# Minibinder substitutions against a CheW-like domain protein

Target, a CheW-like domain-containing protein from unclassified Desulfobacteraceae: MKVIIFPASTQTVFGEKIYFVFSVRQVEDIIREIPVSPVPFSPRYLKGIVRWRDCIIPVISMEECLGFDMLNVENANRLLTVRGGDGKKERAMIKTGSGLRMLSLPIPCTPAASSEWIPEKHLVSGVYEWEEGFLICVRIDDILSGTYSQ

Starting binder, 65 residues: MTKEERDKLIEFYVKKIKKYGFDSFKPVFLRLIKSQFKTLEDKIEFARRVFEKAGIDYDIEKYSQ

Backbone model:
């Protein structure tokens, strides 16, 4: 089983690196930047909408969705098209930068002692300490549906 | 949201519906207004105004879930 990980455009308060993790099966496309049409009066994490194939889908910042402050956005030049789990058909593009990697499970990591440093921790399904920083697994179905306060 | 901001958002959505077609735009439209309106009543009333201005004959009340 393989996963895709990419670095977040933010760090912990102690300067530790943060990475997001997705199953390869949920990543349908990886592209360089395309024009994003902003949607007026929307949450900050909703960067806009794009046409992707026959679909019009939202573009989101995972960092802002989880409540992080953005440190550096100049490396956010890629978009990942992600879909939900089994039986779900919603899609979104997630803004990401360079440093995307594919890894095979298992990864040498341990559950983190705390996830209290994540502002919107209810959108997170797991946090792990890895030799290169923290790995965050998000509740992607909740994020894709637009339901954030469960 | 002020009435002016709401009118601007209506214009945005009407333009997108005309650009992409209603069938293509409807799924993302319904997802986007979830993030912009907190109550079902406000969401339905907003969508009705958009559809009226776009010339769309769609029964938004059947979209209750």
């Amino acid at each position: 089983m393989k996963v895709i990980i990419f670095p977040a455009s933010t760090q912990t308060v102690f300067g530790e690196k943060i990475y997001f993790v997705f199953s390869v099966r949920q990543v349908e496309d990886i592209i360089r930047e395309i024009p994003v049409s902003p949607v007026p009066f929307s949450p900050r994490y909703l960067k806009g909408i794009v046409r992707w194939r026959d679909c019009i889908i939202p573009v989101i910042s995972m960092e802002e969705c989880l409540g992080f402050d953005m440190l550096n956005v100049e490396n956010a030049n890629r978009l990942l098209t992600v879909r939900g789990g089994d039986g779900k058909k919603e899609r979104a593009m997630i803004k990401t930068g360079s440093g995307l990697r594919m890894l095979s499970l298992p990864i040498p990591c341990t559950p983190a002692a705390s996830s209290e440093w994540i502002p919107e921790k209810h959108l997170v399904s797991g946090v792990y300490e890895w030799e290169e920083g923290f790995l965050i697994c998000v509740r992607i179905d909740d994020i894709l549906s637009g339901t954030y306060s469960q | 949201m002020t009435k002016e901001e709401r009118d601007k958002l209506i214009e945005f959505y009407v333009k997108k519906i005309k650009k992409y077609g209603f069938d293509s735009f409807k799924p993302v439209f319904l997802r986007l207004i979830k993030s912009q309106f907190k109550t079902l009543e406000d969401k339905i009333e907003f969508a009705r105004r958009v559809f009226e201005k776009a010339g769309i004959d769609y029964d938004i009340e059947k979209y209750s879930q």

The site includes a proline-rich target loop (Ser37 to Leu46), strand residues including Ile49 and Ile56 to Pro58, and the C-terminal helix around Leu144. The binder's first helix lies mainly along the loop, while its second reaches all three regions. Every structure and binding effect here is predicted in silico, not measured. Each variant is made from the running best, initially the starting binder, and compared with it.

Variant 1. Alanine goes in place of binder Arg31, which packs against target Pro58 and Glu90 and hydrogen-bonds to the backbone of Arg91 and Leu144. In silico, this should lower affinity. Ala31 keeps no steady contact, probably because a methyl group cannot reach the target from here.

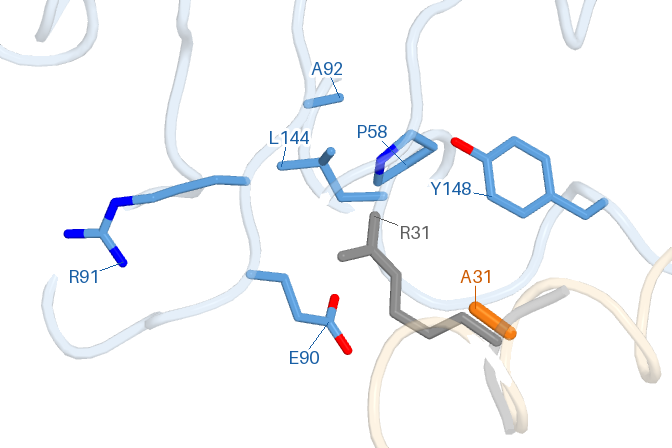
Alanine in place of Arg31, with the old side chain gray, the new one orange, and target residues including Pro58, Glu90, Arg91 and Leu144 blue. These views use one predicted model apiece and draw its polar contacts as dashes; only those that persist from model to model count as bonds in the text.

Variant 2. Valine goes in place of Glu5, which rests against target Phe41 from the first helix. The modelled complex suggests a weaker binder. Valine still touches Phe41, so the contacts do not explain the loss.

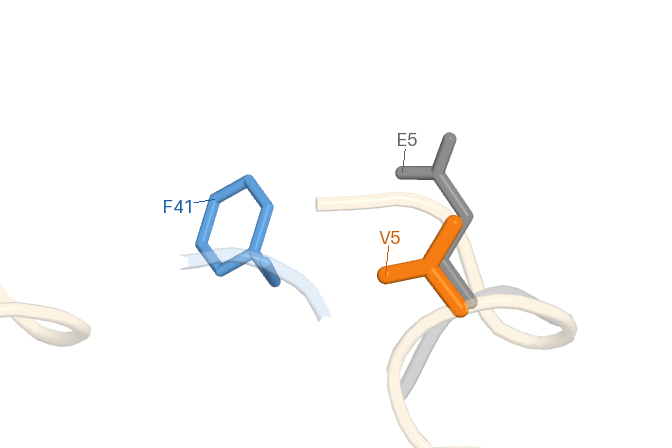
Valine in place of Glu5, beside target Phe41.

Variant 3. Asparagine goes in place of Ser35, a second-helix residue lying against target Pro43. Predicted binding appears unaffected. Asn35 only grazes target Tyr45 and Gly146, which suggests that the Pro43 contact contributes little.

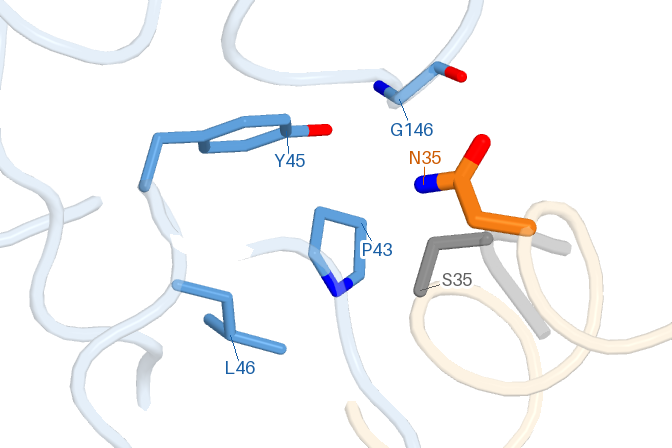
Asparagine in place of Ser35, with target Pro43, Tyr45 and Gly146.

Variant 4. Leucine goes in place of Tyr20, which contacts target Arg51 and Ile56 from the first helix. Computed affinity falls. Leucine keeps Ile56 but loses Arg51, perhaps because it lacks the reach and flat face of the aromatic ring.

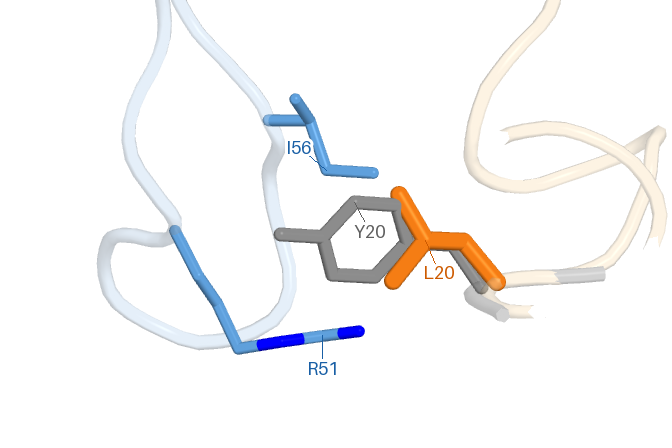
Leucine in place of Tyr20, with target Arg51 and Ile56.

Variant 5. Glutamate goes in place of Lys8, which just brushes target Phe41 from the first helix. The modelled variant is seemingly a stronger binder and becomes the running best. Glu8 packs against Phe41. The closer fit may help, as may the charge reversal in a lysine-rich helix, although no salt bridge to the target appears.

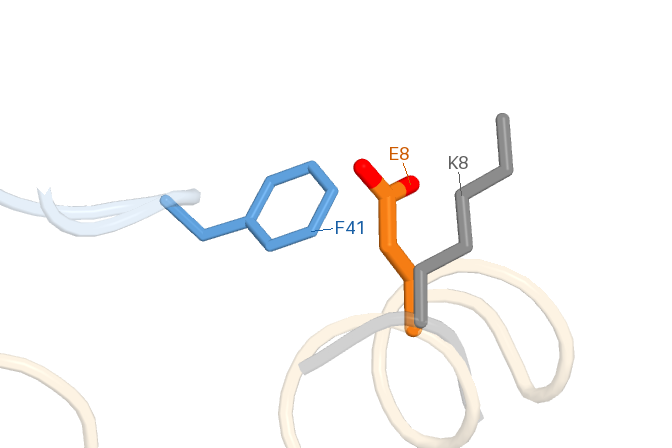
Glutamate in place of Lys8, beside target Phe41.

Variant 6. Isoleucine goes in place of Glu5, next to target Phe41. In the model, this greatly impairs binding. As with valine, the Phe41 contact survives. One possible reason is that the acid suits this partly exposed spot better than a hydrocarbon does.

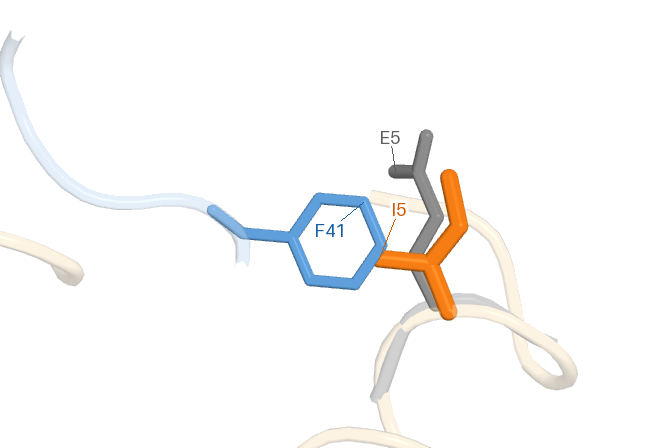
Isoleucine in place of Glu5, beside target Phe41.

Variant 7. Isoleucine goes in place of Val28, which sits on target Ile56 and Ile57 from the second helix. In silico, affinity should stay about the same. Ile28 also reaches target Ile49 and Pro58, and binder Leu32 picks up target Val39. The hydrophobic patch seems to accept more bulk without rewarding it.

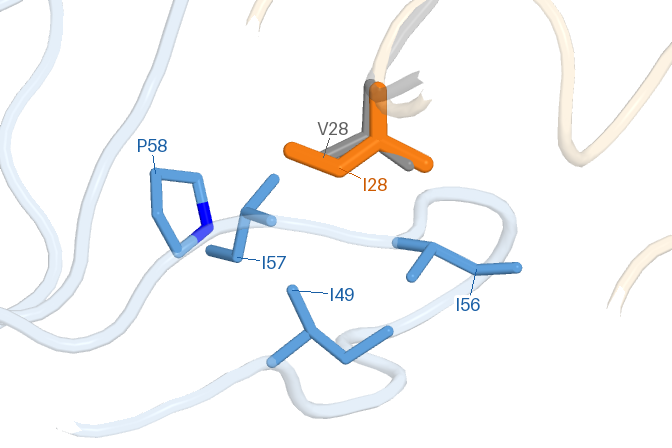
Isoleucine in place of Val28, with target Ile49, Ile56, Ile57 and Pro58.

Variant 8. Leucine goes in place of Arg31, with its packing on target Pro58 and Glu90 and its backbone hydrogen bonds. The modelled variant is seemingly no different as a binder. Leu31 lies against target Pro58 and Ser145. Unlike alanine, it may be large enough for nonpolar packing to offset the lost bonds.

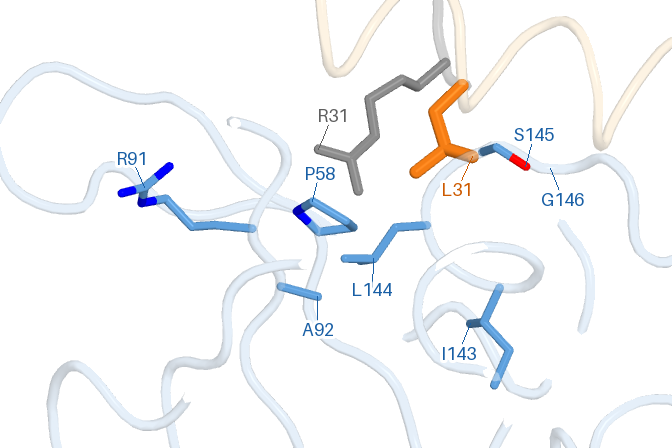
Leucine in place of Arg31, with target Pro58, Leu144 and Ser145.

Variant 9. Aspartate goes in place of Glu5, against target Phe41. This appears to leave predicted binding unchanged. Asp5 retains the contact, as valine and isoleucine do, so the charge or polarity it shares with glutamate probably matters more than its length.

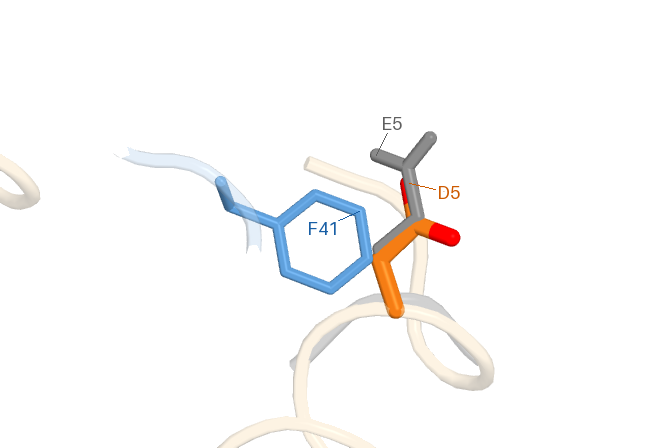
Aspartate in place of Glu5, beside target Phe41.

Variant 10. Valine goes in place of Glu8, which now leans on target Phe41. Affinity is expected to drop sharply. The model cannot place this binder on the target with confidence, so no new contacts can be read. A short, β-branched side chain may suit the helix poorly, but that is conjecture.

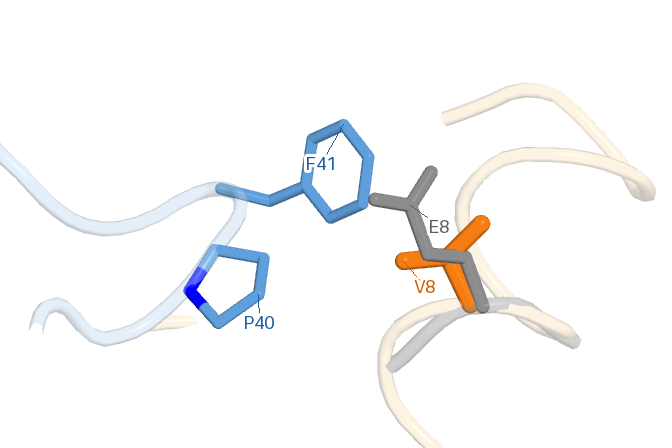
Valine in place of Glu8, overlaid on the running best's pose, with target Pro40 and Phe41.

Variant 11. Glutamate goes in place of Gln36, which hydrogen-bonds from the second helix to the backbone of target Pro40. The modelled variant looks a much weaker binder. Glu36 only skims target Val39 and Ser42, while binder Leu32 loses target Ile49 and binder Ser35 loses Pro43. The likely cause is that glutamine's amide can donate a hydrogen bond to the proline carbonyl, whereas a carboxylate cannot.

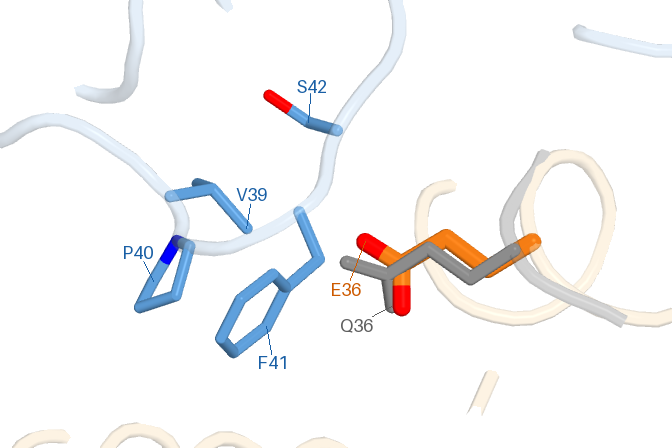
Glutamate in place of Gln36, with target Val39, Pro40 and Ser42.

Variant 12. Valine goes in place of Phe12, whose ring covers target Pro38, Val39 and Pro40 from the first helix. This appears to impair modelled binding severely. Val12 reaches only Pro40, and binder Phe25 loses target Ile56. Binder Tyr13 and Lys16 find new contacts, but these apparently cannot replace a broad aromatic face against the prolines.

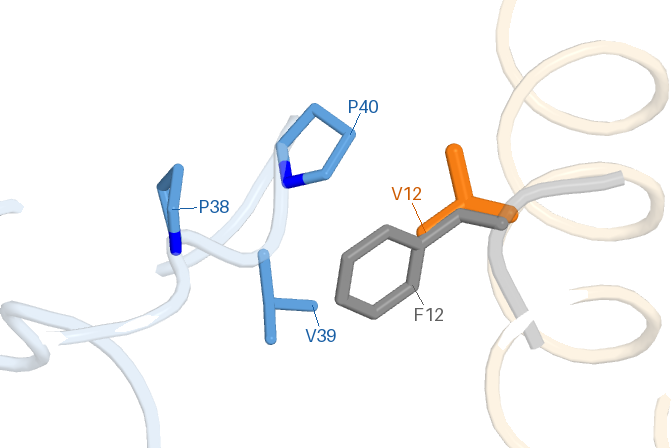
Valine in place of Phe12, with target Pro38, Val39 and Pro40.

Variant 13. Serine goes in place of Phe12, over the same target stretch from Pro38 to Pro40. In silico, affinity should be far lower. Ser12 touches only Pro40, and binder Met1, Phe25 and Leu32 also lose contacts. Since small polar and small nonpolar residues fare alike, the missing ring is the probable cause.

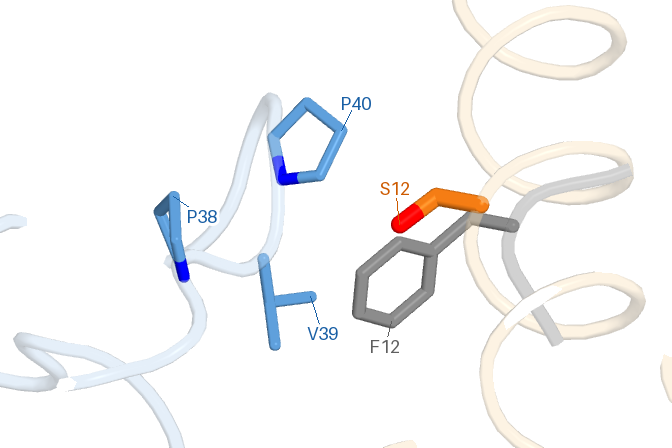
Serine in place of Phe12, with target Pro38, Val39 and Pro40.

Variant 14. Methionine goes in place of Arg31, which spans target Pro58, Glu90, Arg91 and Leu144. The modelled variant seems to bind about as well as the running best. Met31 packs against Pro58 and Leu144, and binder Ser24 gains a hydrogen bond to the backbone of target Asp54. As with leucine, bulk seems sufficient here without a positive charge.

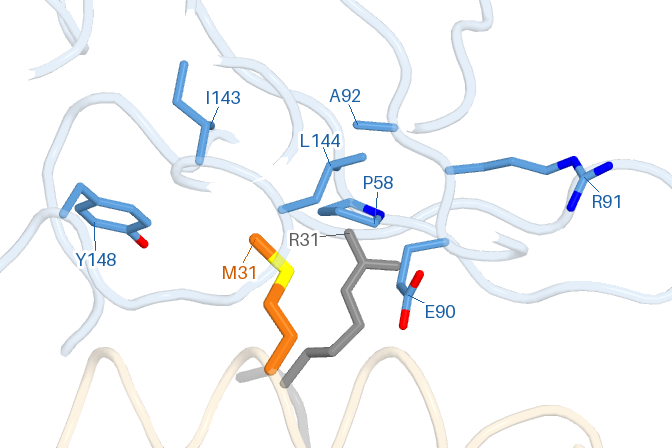
Methionine in place of Arg31, with target Pro58, Glu90, Arg91 and Leu144.

Variant 15. Leucine goes in place of Glu5, alongside target Phe41. Predicted binding is greatly impaired. Leu5 makes no lasting contact and binder Glu8 also loses Phe41, although binder Gln36 gains a bond to that residue's backbone. Leucine favors helices and is not β-branched, so losing the acid is the simplest explanation shared with valine and isoleucine.

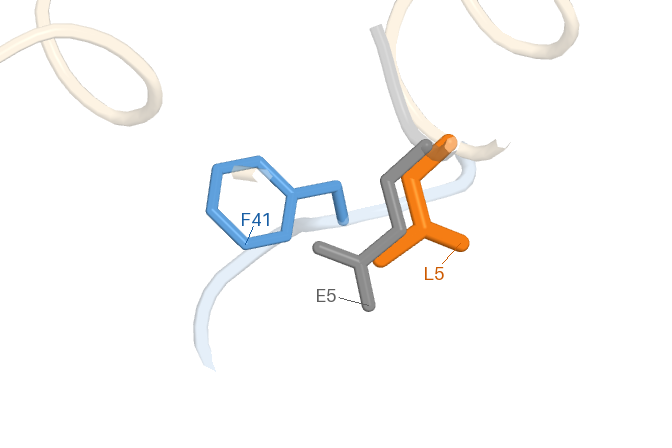
Leucine in place of Glu5, with target Phe41.

Variant 16. Arginine goes in place of Lys34, a second-helix residue in glancing contact with target Ser145, Gly146 and Thr147. In silico, this should raise affinity, and the variant becomes the running best. Arg34 hydrogen-bonds to the Ser145 backbone and packs against Gly146. Binder Arg31 leaves target Pro58, Glu90 and Arg91 to bond with the Ile143 backbone and lie against Ser145 and Gly146. Guanidinium groups probably suit the carbonyls exposed in this part of the target's C-terminal helix.

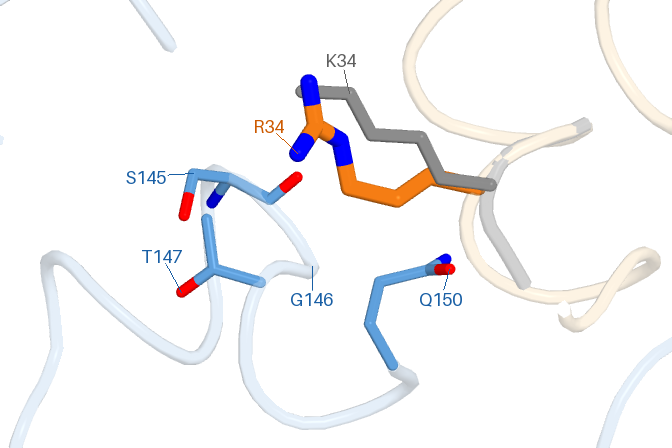
Arginine in place of Lys34, with target Ser145, Gly146 and Thr147.

Variant 17. Tyrosine goes in place of Phe12, on target Pro38, Val39 and Pro40. The modelled variant is seemingly neither stronger nor weaker. Tyr12 stays on Val39 and Pro40 and hydrogen-bonds to the Pro38 backbone, while binder Phe25 loses target Ile49. The ring appears to be what counts, with no net gain from the hydroxyl.

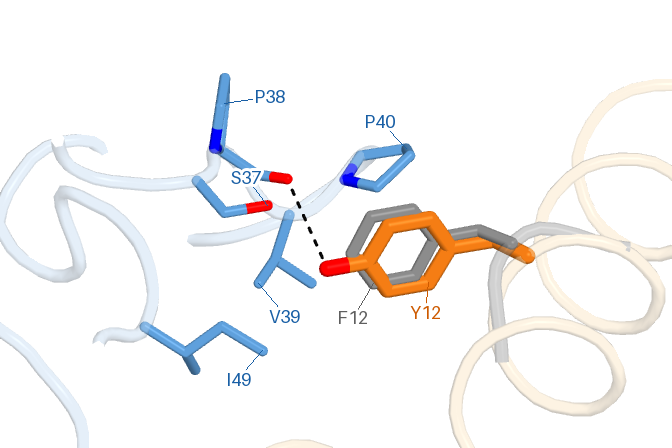
Tyrosine in place of Phe12, with target Pro38, Val39, Pro40 and Ile49.

Variant 18. Alanine goes in place of Val28, which contacts target Ile56 and Ile57. Computed binding is essentially unaffected. Ala28 keeps only Ile56, and binder Leu32 loses target Leu46 and Ile49. Binder Ser24 gains a backbone-to-backbone hydrogen bond with Ile56, which may compensate.

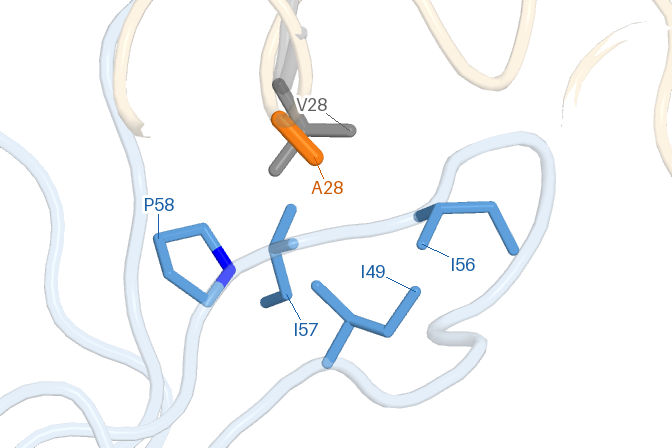
Alanine in place of Val28, with target Ile49, Ile56, Ile57 and Pro58.

The overall best is variant 16, which carries glutamate in place of Lys8 and arginine in place of Lys34. It is predicted to bind far better than the starting binder, with a confidently modelled interface.

Final binder: MTKEERDELIEFYVKKIKKYGFDSFKPVFLRLIRSQFKTLEDKIEFARRVFEKAGIDYDIEKYSQ

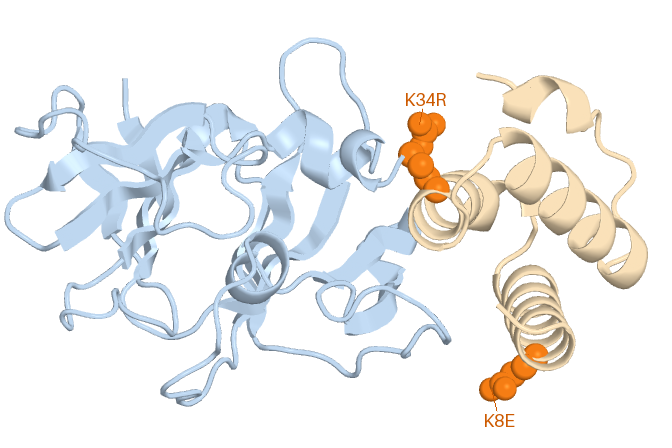
The whole final complex, with the target pale blue, the binder pale orange, and the substituted side chains Glu8 and Arg34 as orange spheres.

Along the target's proline-rich loop, the predictions favor an aromatic ring at binder position 12 and glutamine at 36 to bond with the Pro40 backbone. Beside target Phe41, they favor glutamate or aspartate at 5 and glutamate at 8. At the target's C-terminal helix, they favor arginine at 34 and a sizeable side chain at 31, where leucine and methionine match arginine, at least while 34 is lysine. Over the strands, tyrosine is preferred to leucine at 20. Binder Phe25 and Leu32 also cover hydrophobic target residues there, but their importance is untested. Position 28 accepts alanine, valine or isoleucine, and 35 accepts serine or asparagine. The predictions argue against small residues at 12, alanine at 31, glutamate at 36, aliphatic residues at 5 and valine at 8, however inviting the neighboring Phe41 makes a hydrophobic side chain look.